The starting design is a nanobody modelled against a PARP catalytic domain-containing protein from Paenibacillus. It sits on an acidic and aromatic surface, held mainly by CDR3 with support from CDR1 and CDR2.

Target sequence: MNWYHGTSKTNKEMILKTRFHTSLGIWGDGVYFSSSRDGASLFGGSIIQAHIPAAEMKHIDFKCWEVEHPNEETWPEMVKEFNCKAIAIHYPSGEIELCVFDPDVIRQINLSVTEGG

Starting nanobody: QVQLQESGGGSVQAGGSLKLSCAASGRTLSNLSMGWFRQAPGQDREFVATILTDGITNYADSVKGRFTISRDNAKNTGYLQMNSLKPEDTAVYYCAASYFRGALREADFLYWGQGTQVTVSS

Numbering runs sequentially along each chain, without an antibody scheme. All structures and binding effects here are computed, and none comes from an experiment.

In CDR3, the binder's Y99 rests against target F62, E72 and W75, while its F100 and R101 lie on strands carrying target Y32, Y91, E95 and E97. In CDR2, binder L52 covers the target's helical L42 and F43. Every substitution is made in the binder and judged against the current lead, the best design so far, which is initially the starting one.

What happens with G to N at position 102 and Y to S at position 111, both in CDR3?

Prediction: The pair is predicted to be strongly deleterious. Binder G102 had brushed target G39, L42 and F43, and Y111 had packed against and hydrogen-bonded to target E66. Serine may be too short to reach E66, but the design yields no reliable pose, and neither substitution can be singled out.

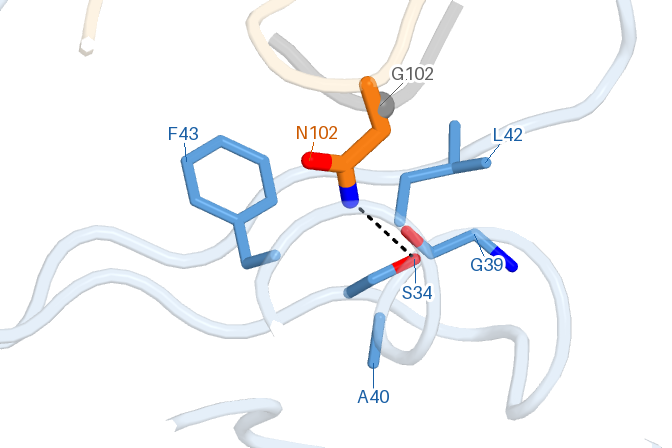
G to N at position 102 near target G39, L42 and F43, with the old side chain gray, the new one orange and target residues blue. Only one of the repeated predictions is pictured each time, with dashes for its possible hydrogen bonds; some don't hold up in repeat predictions, and the text doesn't count them.

How does CDR3 respond to Y to N at position 99 with L to I at position 110?

Prediction: This design is predicted to bind far more weakly. Binder Y99 and L110 had both leaned on target F62, with Y99 also against W75 and L110 against Y91 and P92. Disturbing both may uncover this hydrophobic patch, though no dependable pose emerges to show it.

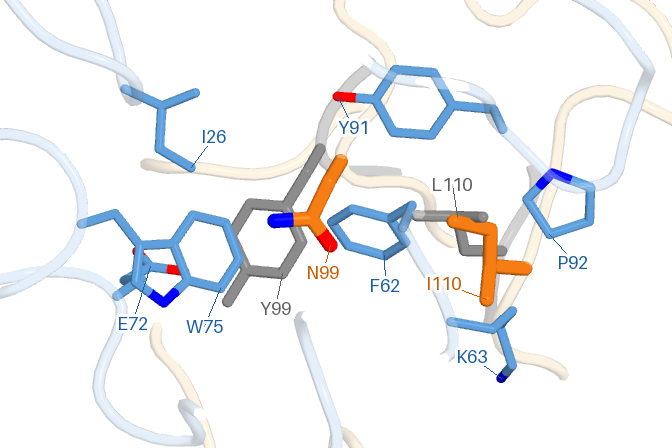
Y to N at position 99 and L to I at position 110, with target F62, W75, Y91 and P92.

What about N to R at position 31 in CDR1, together with F to Y at position 100 in CDR3?

Prediction: Together they are predicted to improve binding, and both enter the current lead. Binder N31 hydrogen-bonded to target E72; the longer, positive R31 forms salt bridges with E72 and E73 while still touching I26. Binder Y100 keeps the ring's packing on target Y91, E95 and E97 and adds a hydrogen bond to E95. Both suit an acidic surface, but this design cannot divide the credit.

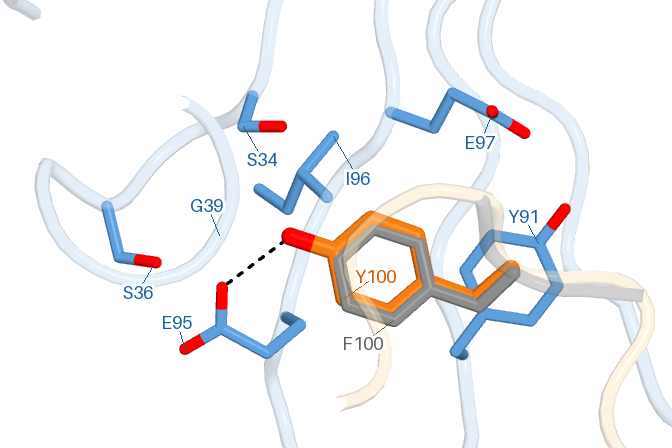
F to Y at position 100, beside target Y91, E95 and E97.

What follows from M to I at position 34 in CDR1 and A to L at position 103 in CDR3?

Prediction: A large loss of binding is predicted. Binder position 34 has no lasting target contact either way. L103 presses on target L42, which alanine only grazed, and binder Y100 gains a hydrogen bond to target S34. However, binder R101 loses its contacts with target Y32 and E97, suggesting that the added bulk may displace the loop.

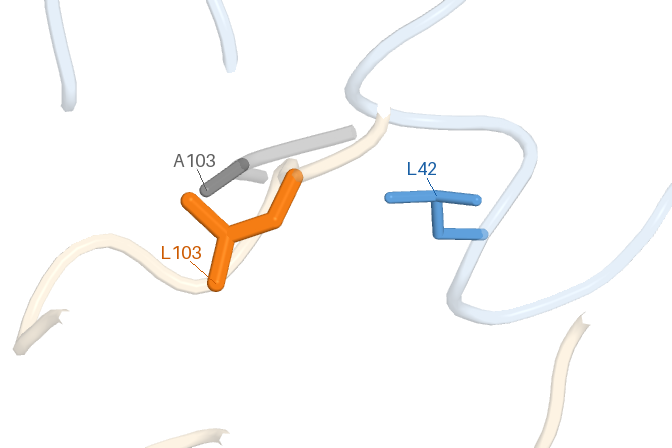
A to L at position 103, next to target L42.

How do Y to M at position 100 and R to F at position 101 fare in CDR3?

Prediction: They are predicted to impair binding. Both new side chains keep the old packing partners, and binder G102 gains a backbone hydrogen bond to target E97. Yet M100 lacks the hydrogen bond to target E95, and binder L110 leaves target Y91. Removing a ring at one position or a positive charge near E97 at the other could explain the loss.

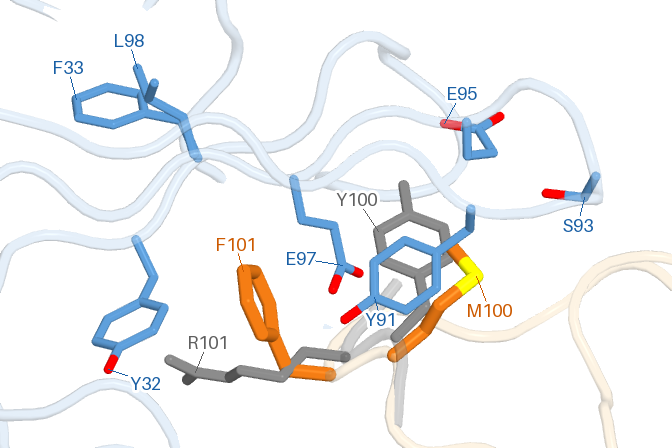
Y to M at position 100 and R to F at position 101, with target Y32, Y91, E95 and E97.

What does S to N at position 98, near the start of CDR3, do alone?

Prediction: It is predicted to be highly deleterious. Binder S98 made no persistent target contact, and N98 only skims target Y91. Elsewhere, binder N58 leaves target L42, L110 leaves target Y91, and R101 loses its backbone hydrogen bond to target E97. A small residue here probably helps the loop hold its shape.

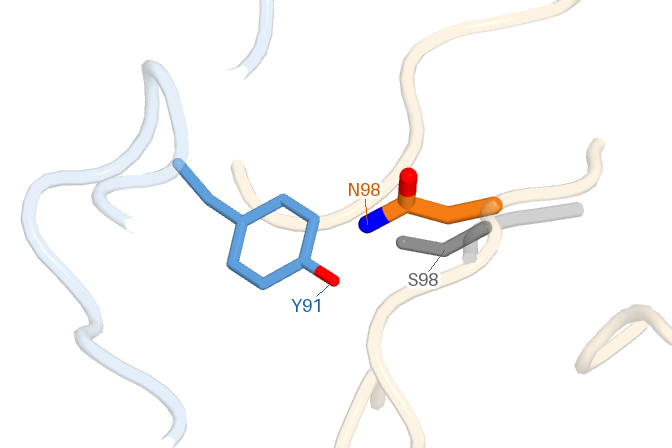
S to N at position 98, near target Y91.

And Y to N at position 99, this time by itself?

Prediction: Much weaker binding is predicted. Binder N99 still touches target F62 and W75 and hydrogen-bonds to E72, but it loses the tyrosine's packing on I26 and E72. Binder R31 also parts from target I26. Since the hydrogen bond survives, the ring's broad surface is probably what matters.

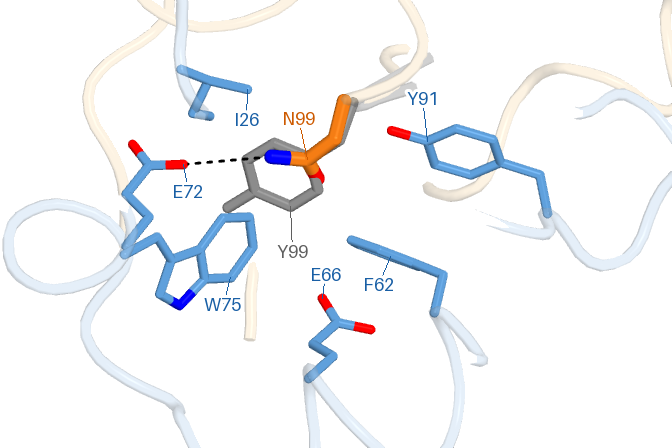
Y to N at position 99, among target I26, F62, E72 and W75.

What comes of M to I at position 34 when paired with E to S at position 106 in CDR3?

Prediction: This design is predicted to bind more tightly and becomes the current lead. Neither position steadily touches the target before or after, though binder N58 gains a hydrogen bond to the backbone of target L42. Shedding a negative charge may help against an acidic target, but the contacts do not settle the cause. The presence of I34 here makes L103 the likelier source of the earlier loss.

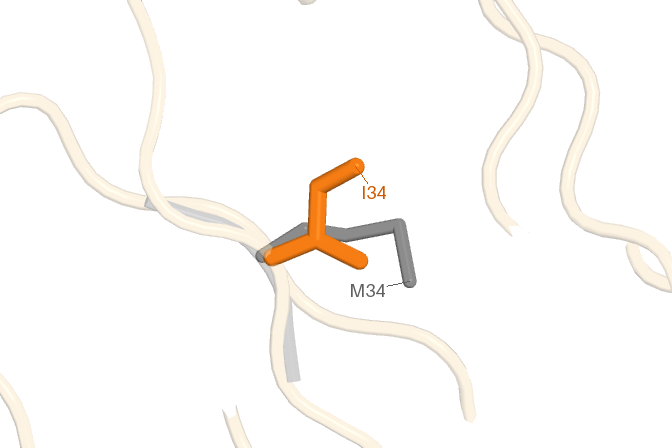
M to I at position 34, with no target residue close enough to be drawn.

What is the effect of L to P at position 104 in CDR3?

Prediction: Proline is predicted to impair binding severely. Like leucine, it packs against target L42, but the pose shifts. Binder R31 gains packing on target E73, while R101 loses its hold on target E97 and N58 its hydrogen bond to target L42. Proline's restricted backbone probably reshapes the loop.

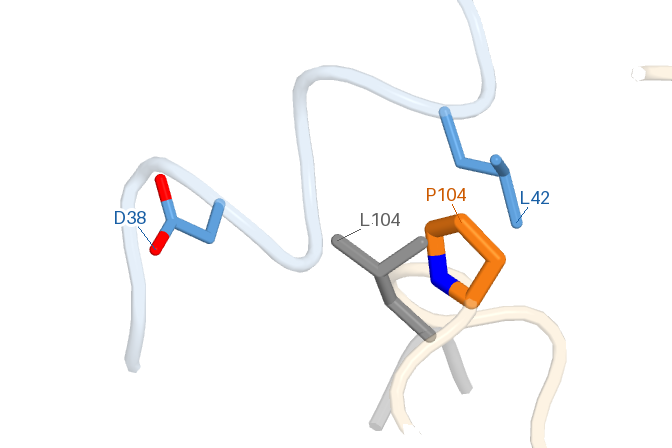
L to P at position 104, beside target D38 and L42.

How does CDR3 take A to V at position 103 with D to N at position 108?

Prediction: The combination is predicted to be deleterious. Binder D108 hydrogen-bonded to target S93 while close to the like charge of E95; neutral N108 bonds to E95 instead. V103, like alanine, scarcely meets target L42. Binder N58 loses its hydrogen bond to L42, and R101 its packing on target Y32 and E97. That echoes the L103 design and hints at crowding, although N108 may contribute.

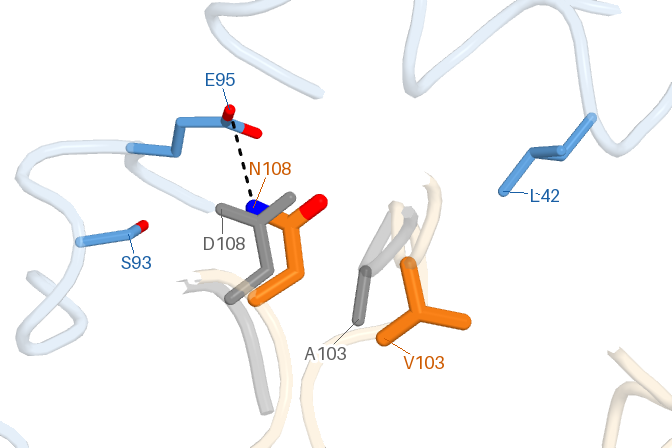
A to V at position 103 and D to N at position 108, with target L42, S93 and E95.

What if CDR3 receives Y to R at position 100 and L to R at position 110?

Prediction: The design is predicted to bind much more weakly. Binder R100 forms a salt bridge with target E95 but stops packing on E97. R110 pairs with target E66, abandoning leucine's contacts with F62 and P92, and binder R27 trades its hydrogen bond to target P70 for one to N71. The new charge pairs apparently cannot repay the lost packing.

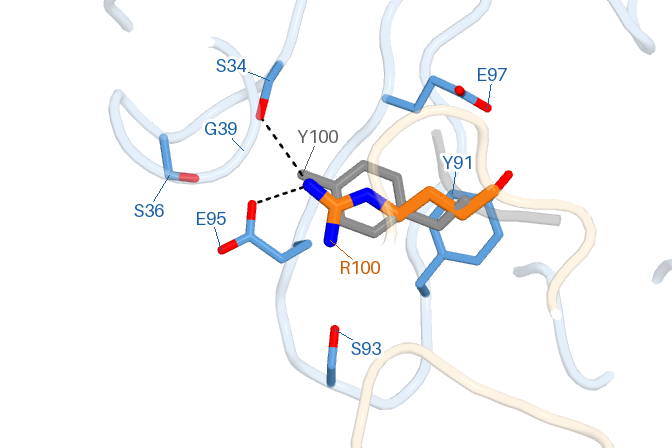
Y to R at position 100, with target Y91, E95 and E97.

What happens with Y to A at position 100?

Prediction: Alanine is predicted to impair binding. It still touches target Y91 but cannot reach E95 or E97, and binder R105 loses a salt bridge with E95. This position seems to need enough side chain to span the strand surface.

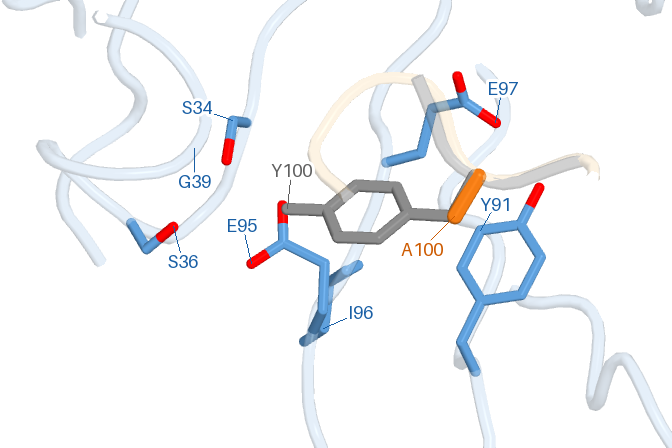
Y to A at position 100, facing target Y91, E95 and E97.

How do Y to D at position 99 and L to D at position 104 affect the design?

Prediction: They are predicted to be severely deleterious, leaving no trustworthy pose. Binder Y99 had covered target I26, F62 and W75, and L104 had rested on target L42. Aspartates offer little hydrophobic surface and may also be repelled by nearby target E72 and D38.

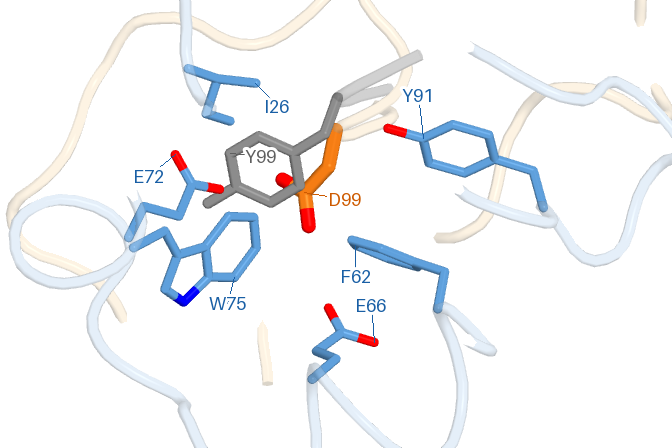
Y to D at position 99, with target I26, F62, E72 and W75.

What does G to S at position 102 bring?

Prediction: Serine is predicted to be beneficial and joins the current lead. Glycine only brushed target S34, G39, L42 and F43, whereas binder S102 packs against G39, and binder L104 gains contact with target D38. A modest side chain plausibly fills the space that G39 leaves on the helix.

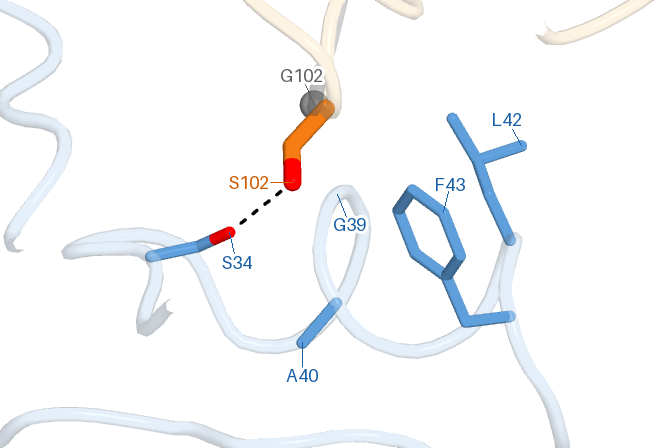
G to S at position 102, near target S34, G39, L42 and F43.

What about S to N at position 102?

Prediction: The substitution is predicted to be neutral, so serine stays. Binder N102 keeps the packing on target G39, hydrogen-bonds to its backbone and reaches target S34, but binder R101 loses its backbone bond to target E97. These effects may cancel. Tolerance of asparagine here points toward S111 as the trouble in the first design, although the background differs.

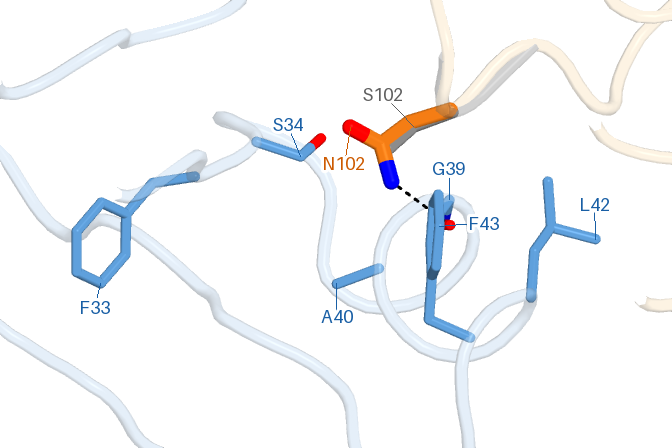
S to N at position 102, beside target S34 and G39.

What results from Y to F at position 100, restoring the starting residue?

Prediction: Binding is predicted to stay about the same, and tyrosine is kept. Binder F100 packs on target Y91, E95 and E97 without the hydrogen bond to E95. The ring therefore seems to matter more than the hydroxyl, suggesting that R31 supplied most of their earlier joint gain.

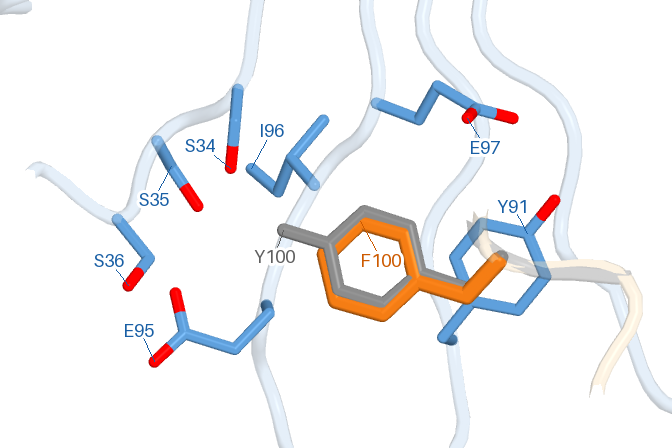
Y to F at position 100, against target Y91, E95 and E97.

The best design overall carries N to R at position 31, M to I at position 34, F to Y at position 100, G to S at position 102 and E to S at position 106. Its modelled interface is confident, and it is predicted to bind far more tightly than the start.

Final nanobody: QVQLQESGGGSVQAGGSLKLSCAASGRTLSRLSIGWFRQAPGQDREFVATILTDGITNYADSVKGRFTISRDNAKNTGYLQMNSLKPEDTAVYYCAASYYRSALRSADFLYWGQGTQVTVSS

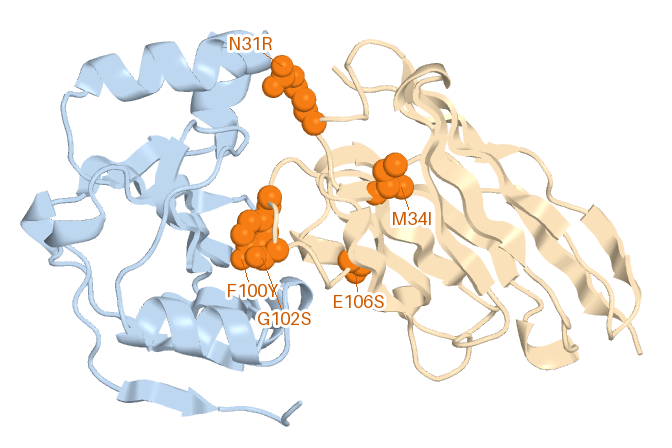
The whole final complex, with the target pale blue, the binder pale orange and side chains that differ from the start as orange spheres.

For this target, the predictions favor an aromatic core in the binder's CDR3: tyrosine at 99 against target F62 and W75, and tyrosine or phenylalanine at 100 across target Y91, E95 and E97. Binder R101 should stay seated on target E97, since several weaker designs lose contact there. Serine or asparagine suits binder position 102 beside target G39. The best design also keeps binder L52 and L104 on target L42, L110 on target F62 and P92, and Y111 on target E66, with binder R27, R31 and R105 facing the acidic E72 and D38.

The predictions argue against enlarging binder position 98, placing proline at 104 or shrinking the rings at 99 and 100. On evidence from paired substitutions only, they also disfavor bulk at 103 and charged residues in place of hydrophobic packing, even where a salt bridge forms.